The starting design is a nanobody set against helices and neighbouring loops of its target, coiled-coil-helix-coiled-coil-helix domain-containing protein 7 of Macaca fascicularis. All structures and outcomes here are computed, with no binding measured.

Target: MPVVTGRLRDPDINPCLSESDASTRCLDENNYDKERCSTYFLKYKNCRKFWHSIMMQRRRNGVKPCMPTAAERDEILRAMGKMPY

Starting nanobody: QLQLVESGGGLVQAGGSLRLSCTASGFTFLMGWFRQGPGKEREFVASILSPGGSTYYADSVKGRFTISRDNAKNTLYLQMNSLKSEDTAVYYCATVDILPTRRSSPGKLLYWGKGTRVTVSS

Structure prediction before any mutation:
């Protein structure tokens, strides 16, 4: 159960802030019952997997920044038509 | 410049099957199928990632459609089984350019093919 604090709150660095926050909110609202929150954990995990794959491709090709910024990520998701996580 | 060419559309009877293909002219990481039915907005159908082959489907096609790709041929496939009249649409191949170059249009990340028409008769 990842809790994102401090220096990792920068949305240009951490692509999955809202998914992390949603997981934390679910736990807070459900007396830390992990089974009720499993879908949020899965979304967070898939979010990290998706953006990590993109970051690695950009790194290999010398694109900077490797992790797309928050604005770039919004463009990618908007263009897809459905959330990939 | 990245180009996408779809093929395989046609007329098919309800309950039948059809396989769409899309060939890309360059590197693609995320490819997908979208469709636009008569009088409807374009909607997502399915997508696939290059590494690991993770696949994603719209709820309306899960269990009936299978997306796959052949990375050596830069070709995306959509196997459509158990077709229904509501699957009638122009099907578009799409990709997101995560490696923009100076030759890409400024701000353009999403590339589309011209589409291939699928008509499902009852």
């Amino acid at each position: 159960m990842p809790v994102v604090t401090g220096r990792l709150r920068d949305p240009d660095i951490n692509p999955c802030l809202s998914e992390s926050d949603a997981s934390t909110r679910c736990l807070d609202e459900n007396n830390y019952d992990k089974e009720r929150c499993s879908t949020y954990f899965l979304k967070y995990k898939n979010c990290r997997k998706f953006w990590h794959s993109i970051m690695m491709q950009r790194r290999r090709n010398g694109v900077k920044p490797c992790m797309p910024t928050a604005a770039e990520r919004d463009e990618i998701l908007r263009a897809m038509g459905k959330m990939p996580y | 410049q990245l180009q996408l060419v779809e093929s395989g559309g046609g007329l098919v009877q309800a309950g039948g099957s059809l396989r769409l293909s899309c060939t890309a002219s360059g590197f693609t990481f995320l490819m997908g199928w979208f469709r636009q039915g008569p009088g409807k907005e374009r909607e997502f159908v399915a997508s696939i990632l290059s590494p690991g082959g993770s696949t994603y489907y719209a709820d309306s096609v899960k269990g009936r459609f299978t997306i796959s790709r052949d990375n050596a041929k830069n070709t995306l496939y959509l196997q459509m089984n158990s077709l229904k009249s509501e699957d009638t649409a122009v099907y578009y191949c799409a990709t997101v350019d995560i490696l923009p170059t100076r030759r890409s249009s400024p701000g353009k990340l999403l590339y589309w093919g011209k589409g291939t028409r699928v008509t499902v008769s009852s």

Numbering is sequential along each chain and follows no antibody scheme. Binder F29, L49, I98 and L99 cover the target from F50 to V63. Binder L30, F34, V96, L109 and L110 lie along the target helix from E75 to M80, while binder F44, Y56 and Y57 meet the tail beyond it.

What do L30Y and P100Y do, where the leucine rests on target M80 and the proline grazes target R58? Predicted binding is improved, and this mutant becomes the running best. Y30 keeps the packing and hydrogen-bonds to the M80 backbone, while Y100 makes a backbone hydrogen bond with R58 and bonds to target E75. Binder R102 also gains a salt bridge to E75. These polar links probably help, though the mutations share the credit.

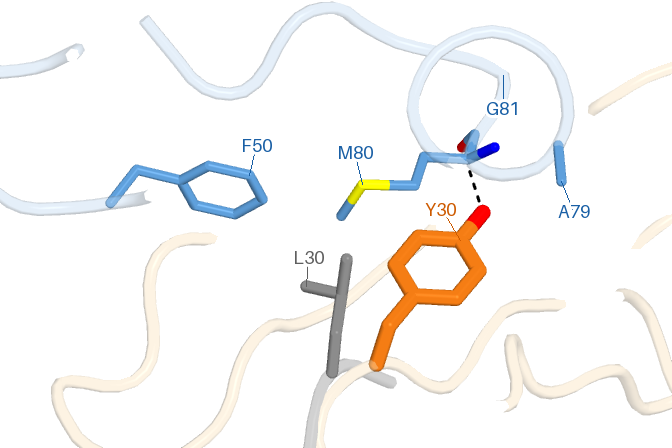
L30Y beside target F50, A79, M80 and G81, with the old side chain gray, the new one orange and target residues blue. Only one of the repeated predictions is pictured each time, with dashes for its possible hydrogen bonds; the text counts only contacts that most of the models share.

How does T101R fare, replacing a threonine in faint contact with target R58, K64 and E72? It is inferior by the score. R101 leans on target V63, but binder Y100 loses its hydrogen bonds, suggesting that the long side chain disturbs the loop.

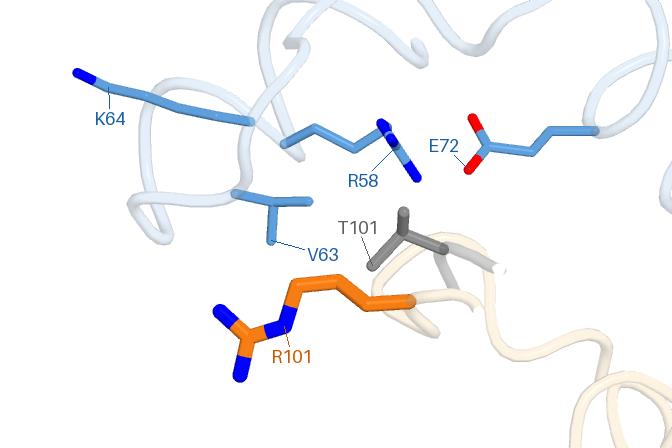
T101R among target R58, V63, K64 and E72.

What if Y30L and Y100T replace the tyrosines bonded to target M80 and to target R58 and E75, respectively? Predicted binding is reduced. L30 packs against target I76 and M80, and T100 merely brushes target R58 and E72. Losing the tyrosines' hydrogen bonds is the likely cost.

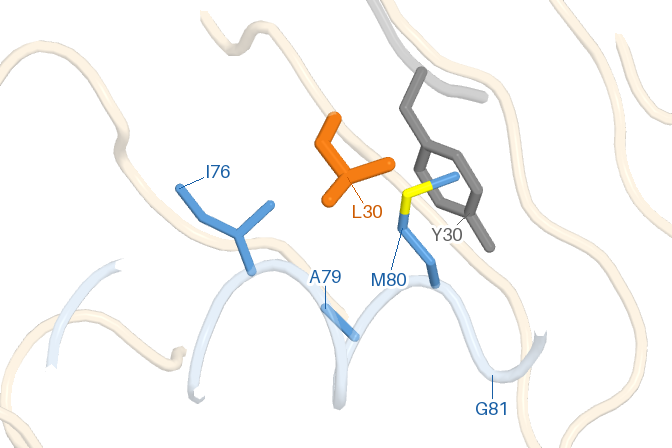
Y30L near target I76, A79, M80 and G81.

And if Y30L, at target M80, comes with T101A, at the edge of target R58, K64 and E72? The mutant is far inferior by the score. No reliable pose emerges, so contacts cannot explain the drop.

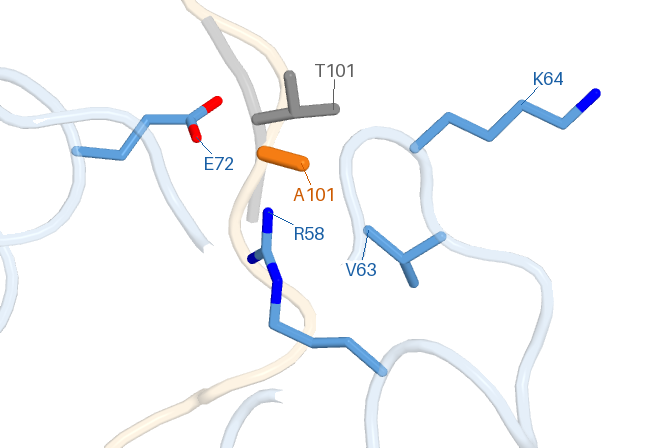
T101A with target R58, V63, K64 and E72.

Binder F29 lies on target I54, and binder L109 on target E75, I76 and A79, so what follows from F29Y with L109V? Predicted binding is greatly reduced, and the nanobody cannot be placed with confidence. An added hydroxyl or a shorter side chain might spoil nonpolar packing, but neither is tested alone.

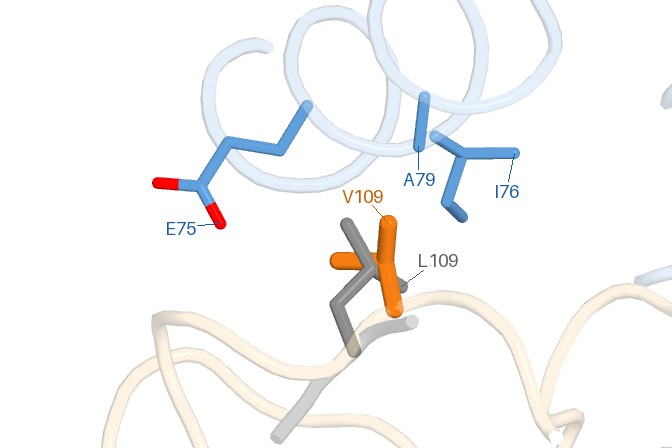
L109V beside target E75, I76 and A79.

What about L49F, where leucine meets target F50, together with Y100T, where tyrosine bonds to target R58 and E75? By the score, the pair is inferior. F49 reaches target M80 and P84 as well as F50, but T100 has no lasting contact and binder Y56 loses its bond to P84. The extra packing apparently fails to cover the losses.

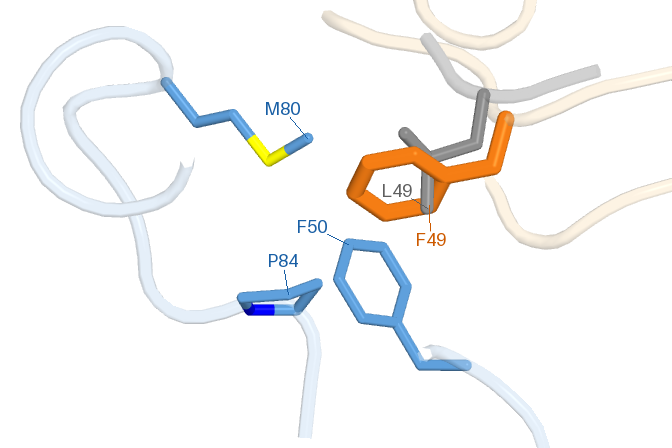
L49F with target F50, M80 and P84.

How does Y100T behave alone, changing that same partner of target R58 and E75? Predicted binding is slightly reduced. T100 retains the backbone bond to R58 but loses E75, and binder Y30 loses its bond to target M80. The tyrosine side chain seems a modest contributor.

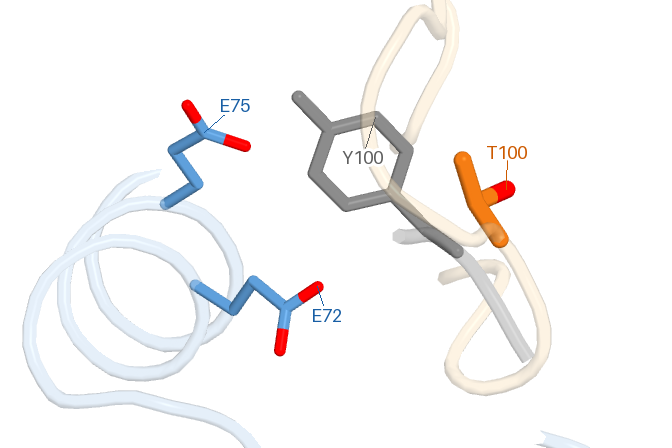
Y100T near target E72 and E75.

What comes of S47M and G53D, given that the serine skims target M80 and the glycine has no steady partner? This mutant is superior by the score, and both mutations join the running best. M47 nestles against target M80, K82 and P84, while D53 makes no stable contact. Flexible, nonpolar methionine plausibly fills space beside the tail, although the pairing leaves each mutation's share uncertain.

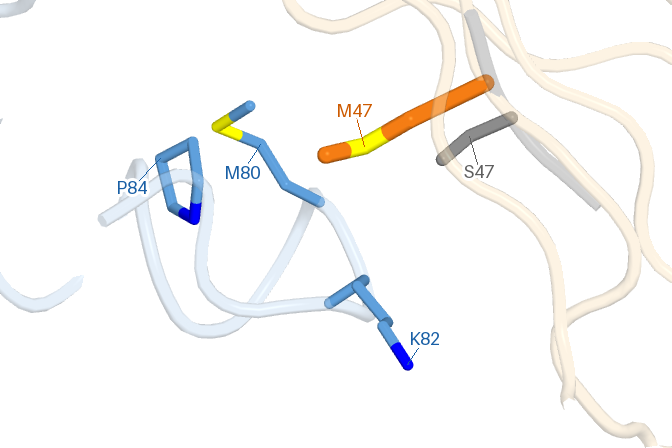
S47M beside target M80, K82 and P84.

With binder Y100 now holding only its backbone bond to target R58, and binder T101 grazing target R58, V63, K64 and E72, what do Y100T and T101A bring? Predicted binding is essentially unchanged, and the running best stays. Both new residues touch the target only lightly, so neither original side chain appears essential here.

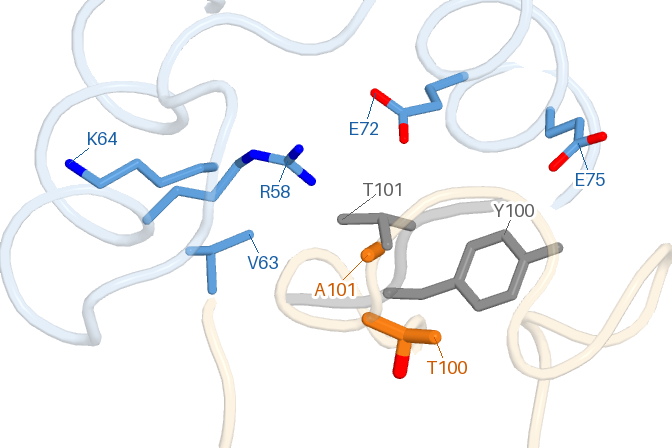
Y100T and T101A amid target R58, V63, K64, E72 and E75.

What happens when M47S replaces the methionine on target M80, K82 and P84, and T101P replaces that loosely engaged threonine? Predicted binding is sharply reduced. S47 loses hold of the tail, and P101 presses on target E72 and I76. Lost packing and a proline-constrained loop may both contribute.

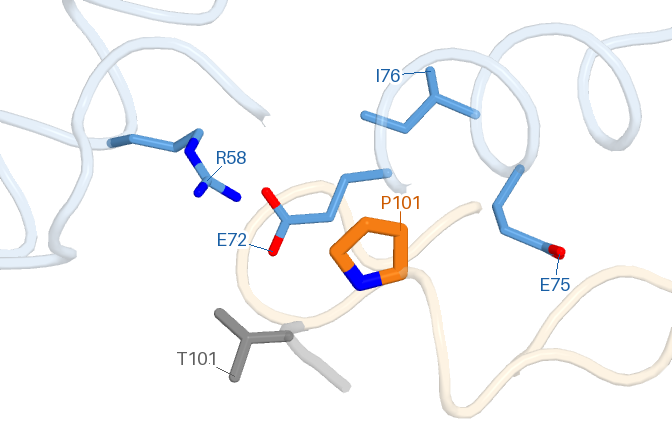
T101P near target R58, E72, E75 and I76, with the old binder laid onto the new pose.

How about P51Q, where proline brushes target S53 and Q57, plus V96Y, where valine sits against target A79 and M80? The result is far inferior by the score, with no trustworthy pose. A rigid ring may be too bulky at position 96, but removing the proline could also matter.

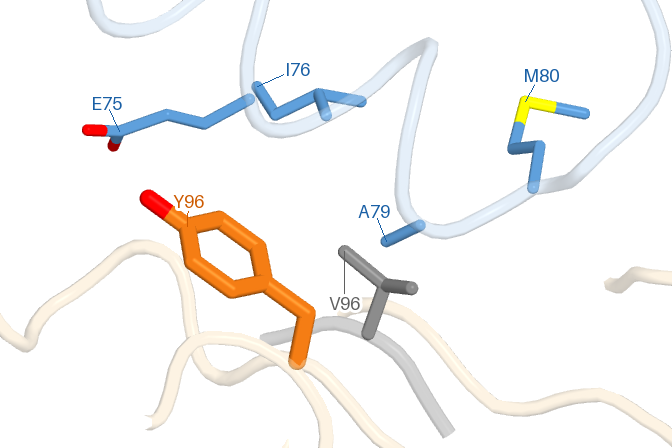
V96Y with target E75, I76, A79 and M80.

What does M47S, at target M80, K82 and P84, do alongside Y100T, at the backbone bond to target R58? Predicted binding is reduced. Neither small residue keeps a steady contact, and binder R102 lets go of target E72, so two parts of the interface seem to loosen together.

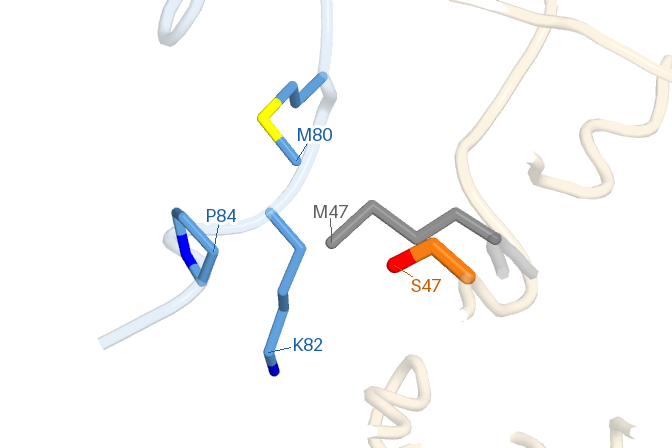
M47S beside target M80, K82 and P84.

And T101R with R103I, where the threonine skirts target R58, V63, K64 and E72 and the old arginine has no regular partner? The mutant is about level by the score and is not carried forward. R101 stays peripheral, while I103 settles on target E72 and I76, perhaps offsetting the cost seen earlier with T101R alone.

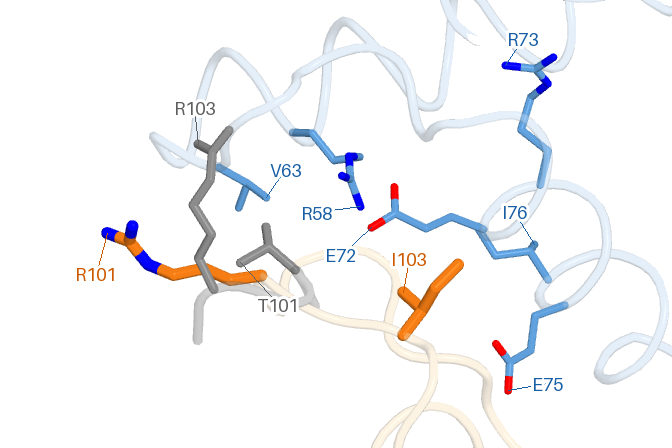
R103I and T101R near target R58, V63, E72, R73, E75 and I76, with the old binder laid onto the new pose.

What does V96M make of the valine's place on target A79 and M80? Predicted binding is improved, and M96 enters the running best. It touches the same two residues, while binder L49 gains contact with M80 and binder Y57 a backbone bond to target K82. A longer side chain that can bend may fit this nonpolar patch more snugly.

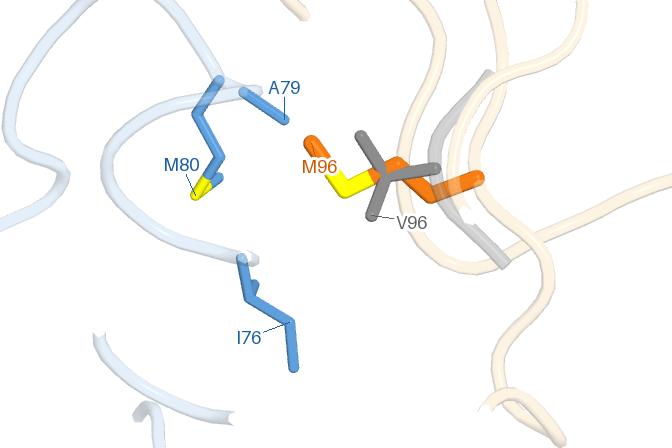
V96M beside target I76, A79 and M80.

Binder I98 packs against target I54 and R58, with a backbone bond to the latter, so how does I98W compare? It is slightly inferior by the score. W98 keeps R58 but trades I54 for target Q57 and N61, polar neighbours that probably suit a large hydrophobic ring less well.

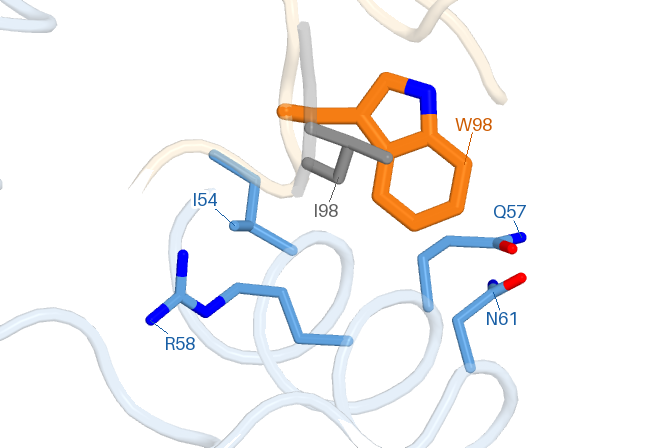
I98W among target I54, Q57, R58 and N61.

What results from Y30W, at the bond to target M80, and L99A, where leucine covers target N61 and V63? Together they leave predicted binding reduced. W30 touches M80 without the hydrogen bond, and A99 reaches only V63. Either loss could be responsible.

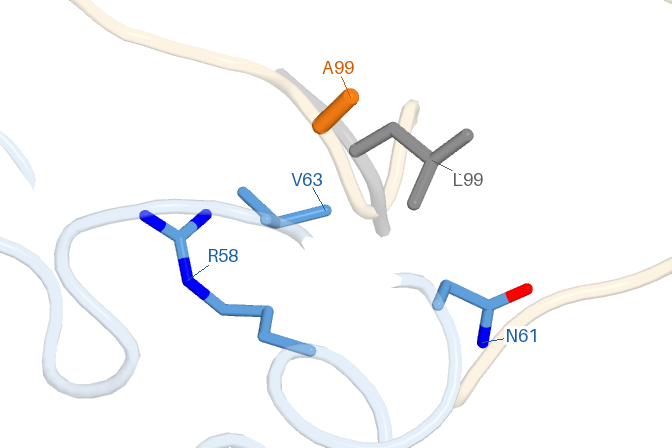
L99A with target R58, N61 and V63.

What if Y30L, again at target M80, accompanies R102K, whose arginine lies along target A71, E72 and E75, with a backbone bond and a salt bridge? This combination is inferior by the score. L30 makes no steady contact, and K102 keeps only the salt bridge to E75. Charge alone may not replace arginine's broad contact, though Y30L clouds that inference.

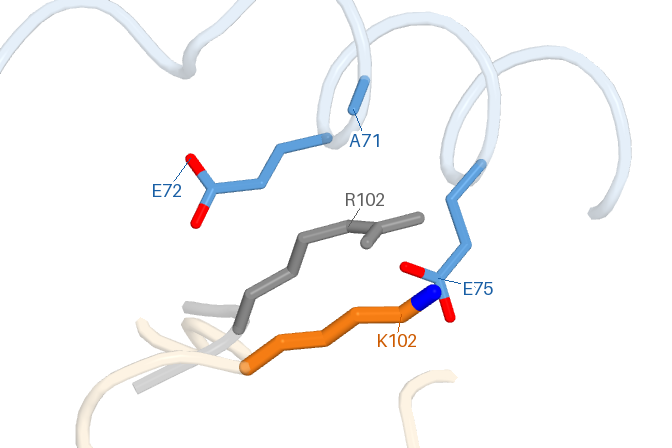
R102K beside target A71, E72 and E75.

With M96 present, how do M47S and Y100T fare, replacing the methionine on target M80, K82 and P84 and the tyrosine bonded to target R58 and E75? Predicted binding is roughly unchanged, and the running best stands. S47 just grazes M80 and T100 has no stable partner. Since this pair was costly earlier, M96 may make the interface more tolerant.

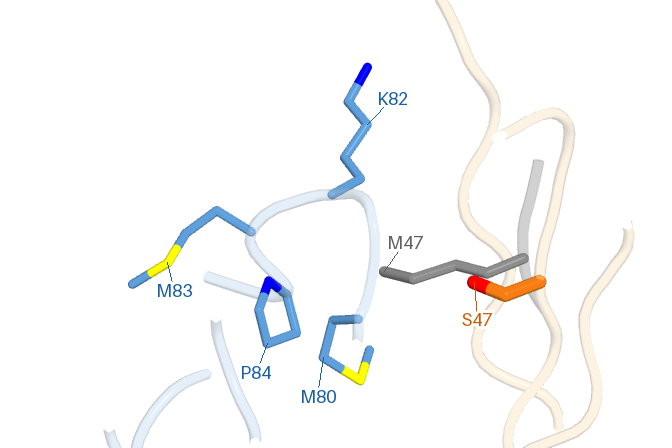
M47S near target M80, K82, M83 and P84.

The best design overall carries L30Y, S47M, G53D, V96M and P100Y. It is far superior to the start by the score, and its interface is predicted with moderate confidence.

Final nanobody: QLQLVESGGGLVQAGGSLRLSCTASGFTFYMGWFRQGPGKEREFVAMILSPGDSTYYADSVKGRFTISRDNAKNTLYLQMNSLKSEDTAVYYCATMDILYTRRSSPGKLLYWGKGTRVTVSS

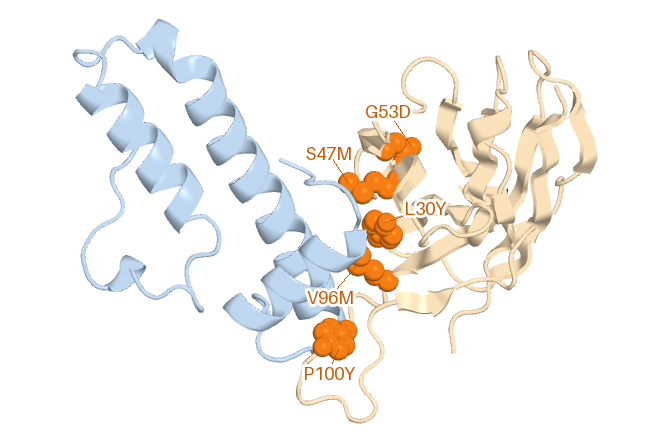
The whole final complex, with the target pale blue, the binder pale orange and side chains that differ from the start as orange spheres.

Against this target, the predictions favor nonpolar packing edged with hydrogen bonds. Around target A79, M80 and the tail, that means binder tyrosine at 30, which both packs and bonds, and methionine at 96 and probably 47. Toward target I54 to V63, they favor keeping binder F29, I98 and L99. At acidic target E72 and E75, they favor binder arginine at 102 and, more mildly, tyrosine at 100, with L109 alongside.

Taken singly, binder T101R is disfavored, as are I98W and Y100T to a slight degree. The steepest predicted losses come from pairs, which are best avoided without blaming either member: Y30L with T101A, F29Y with L109V, M47S with T101P, and P51Q with V96Y.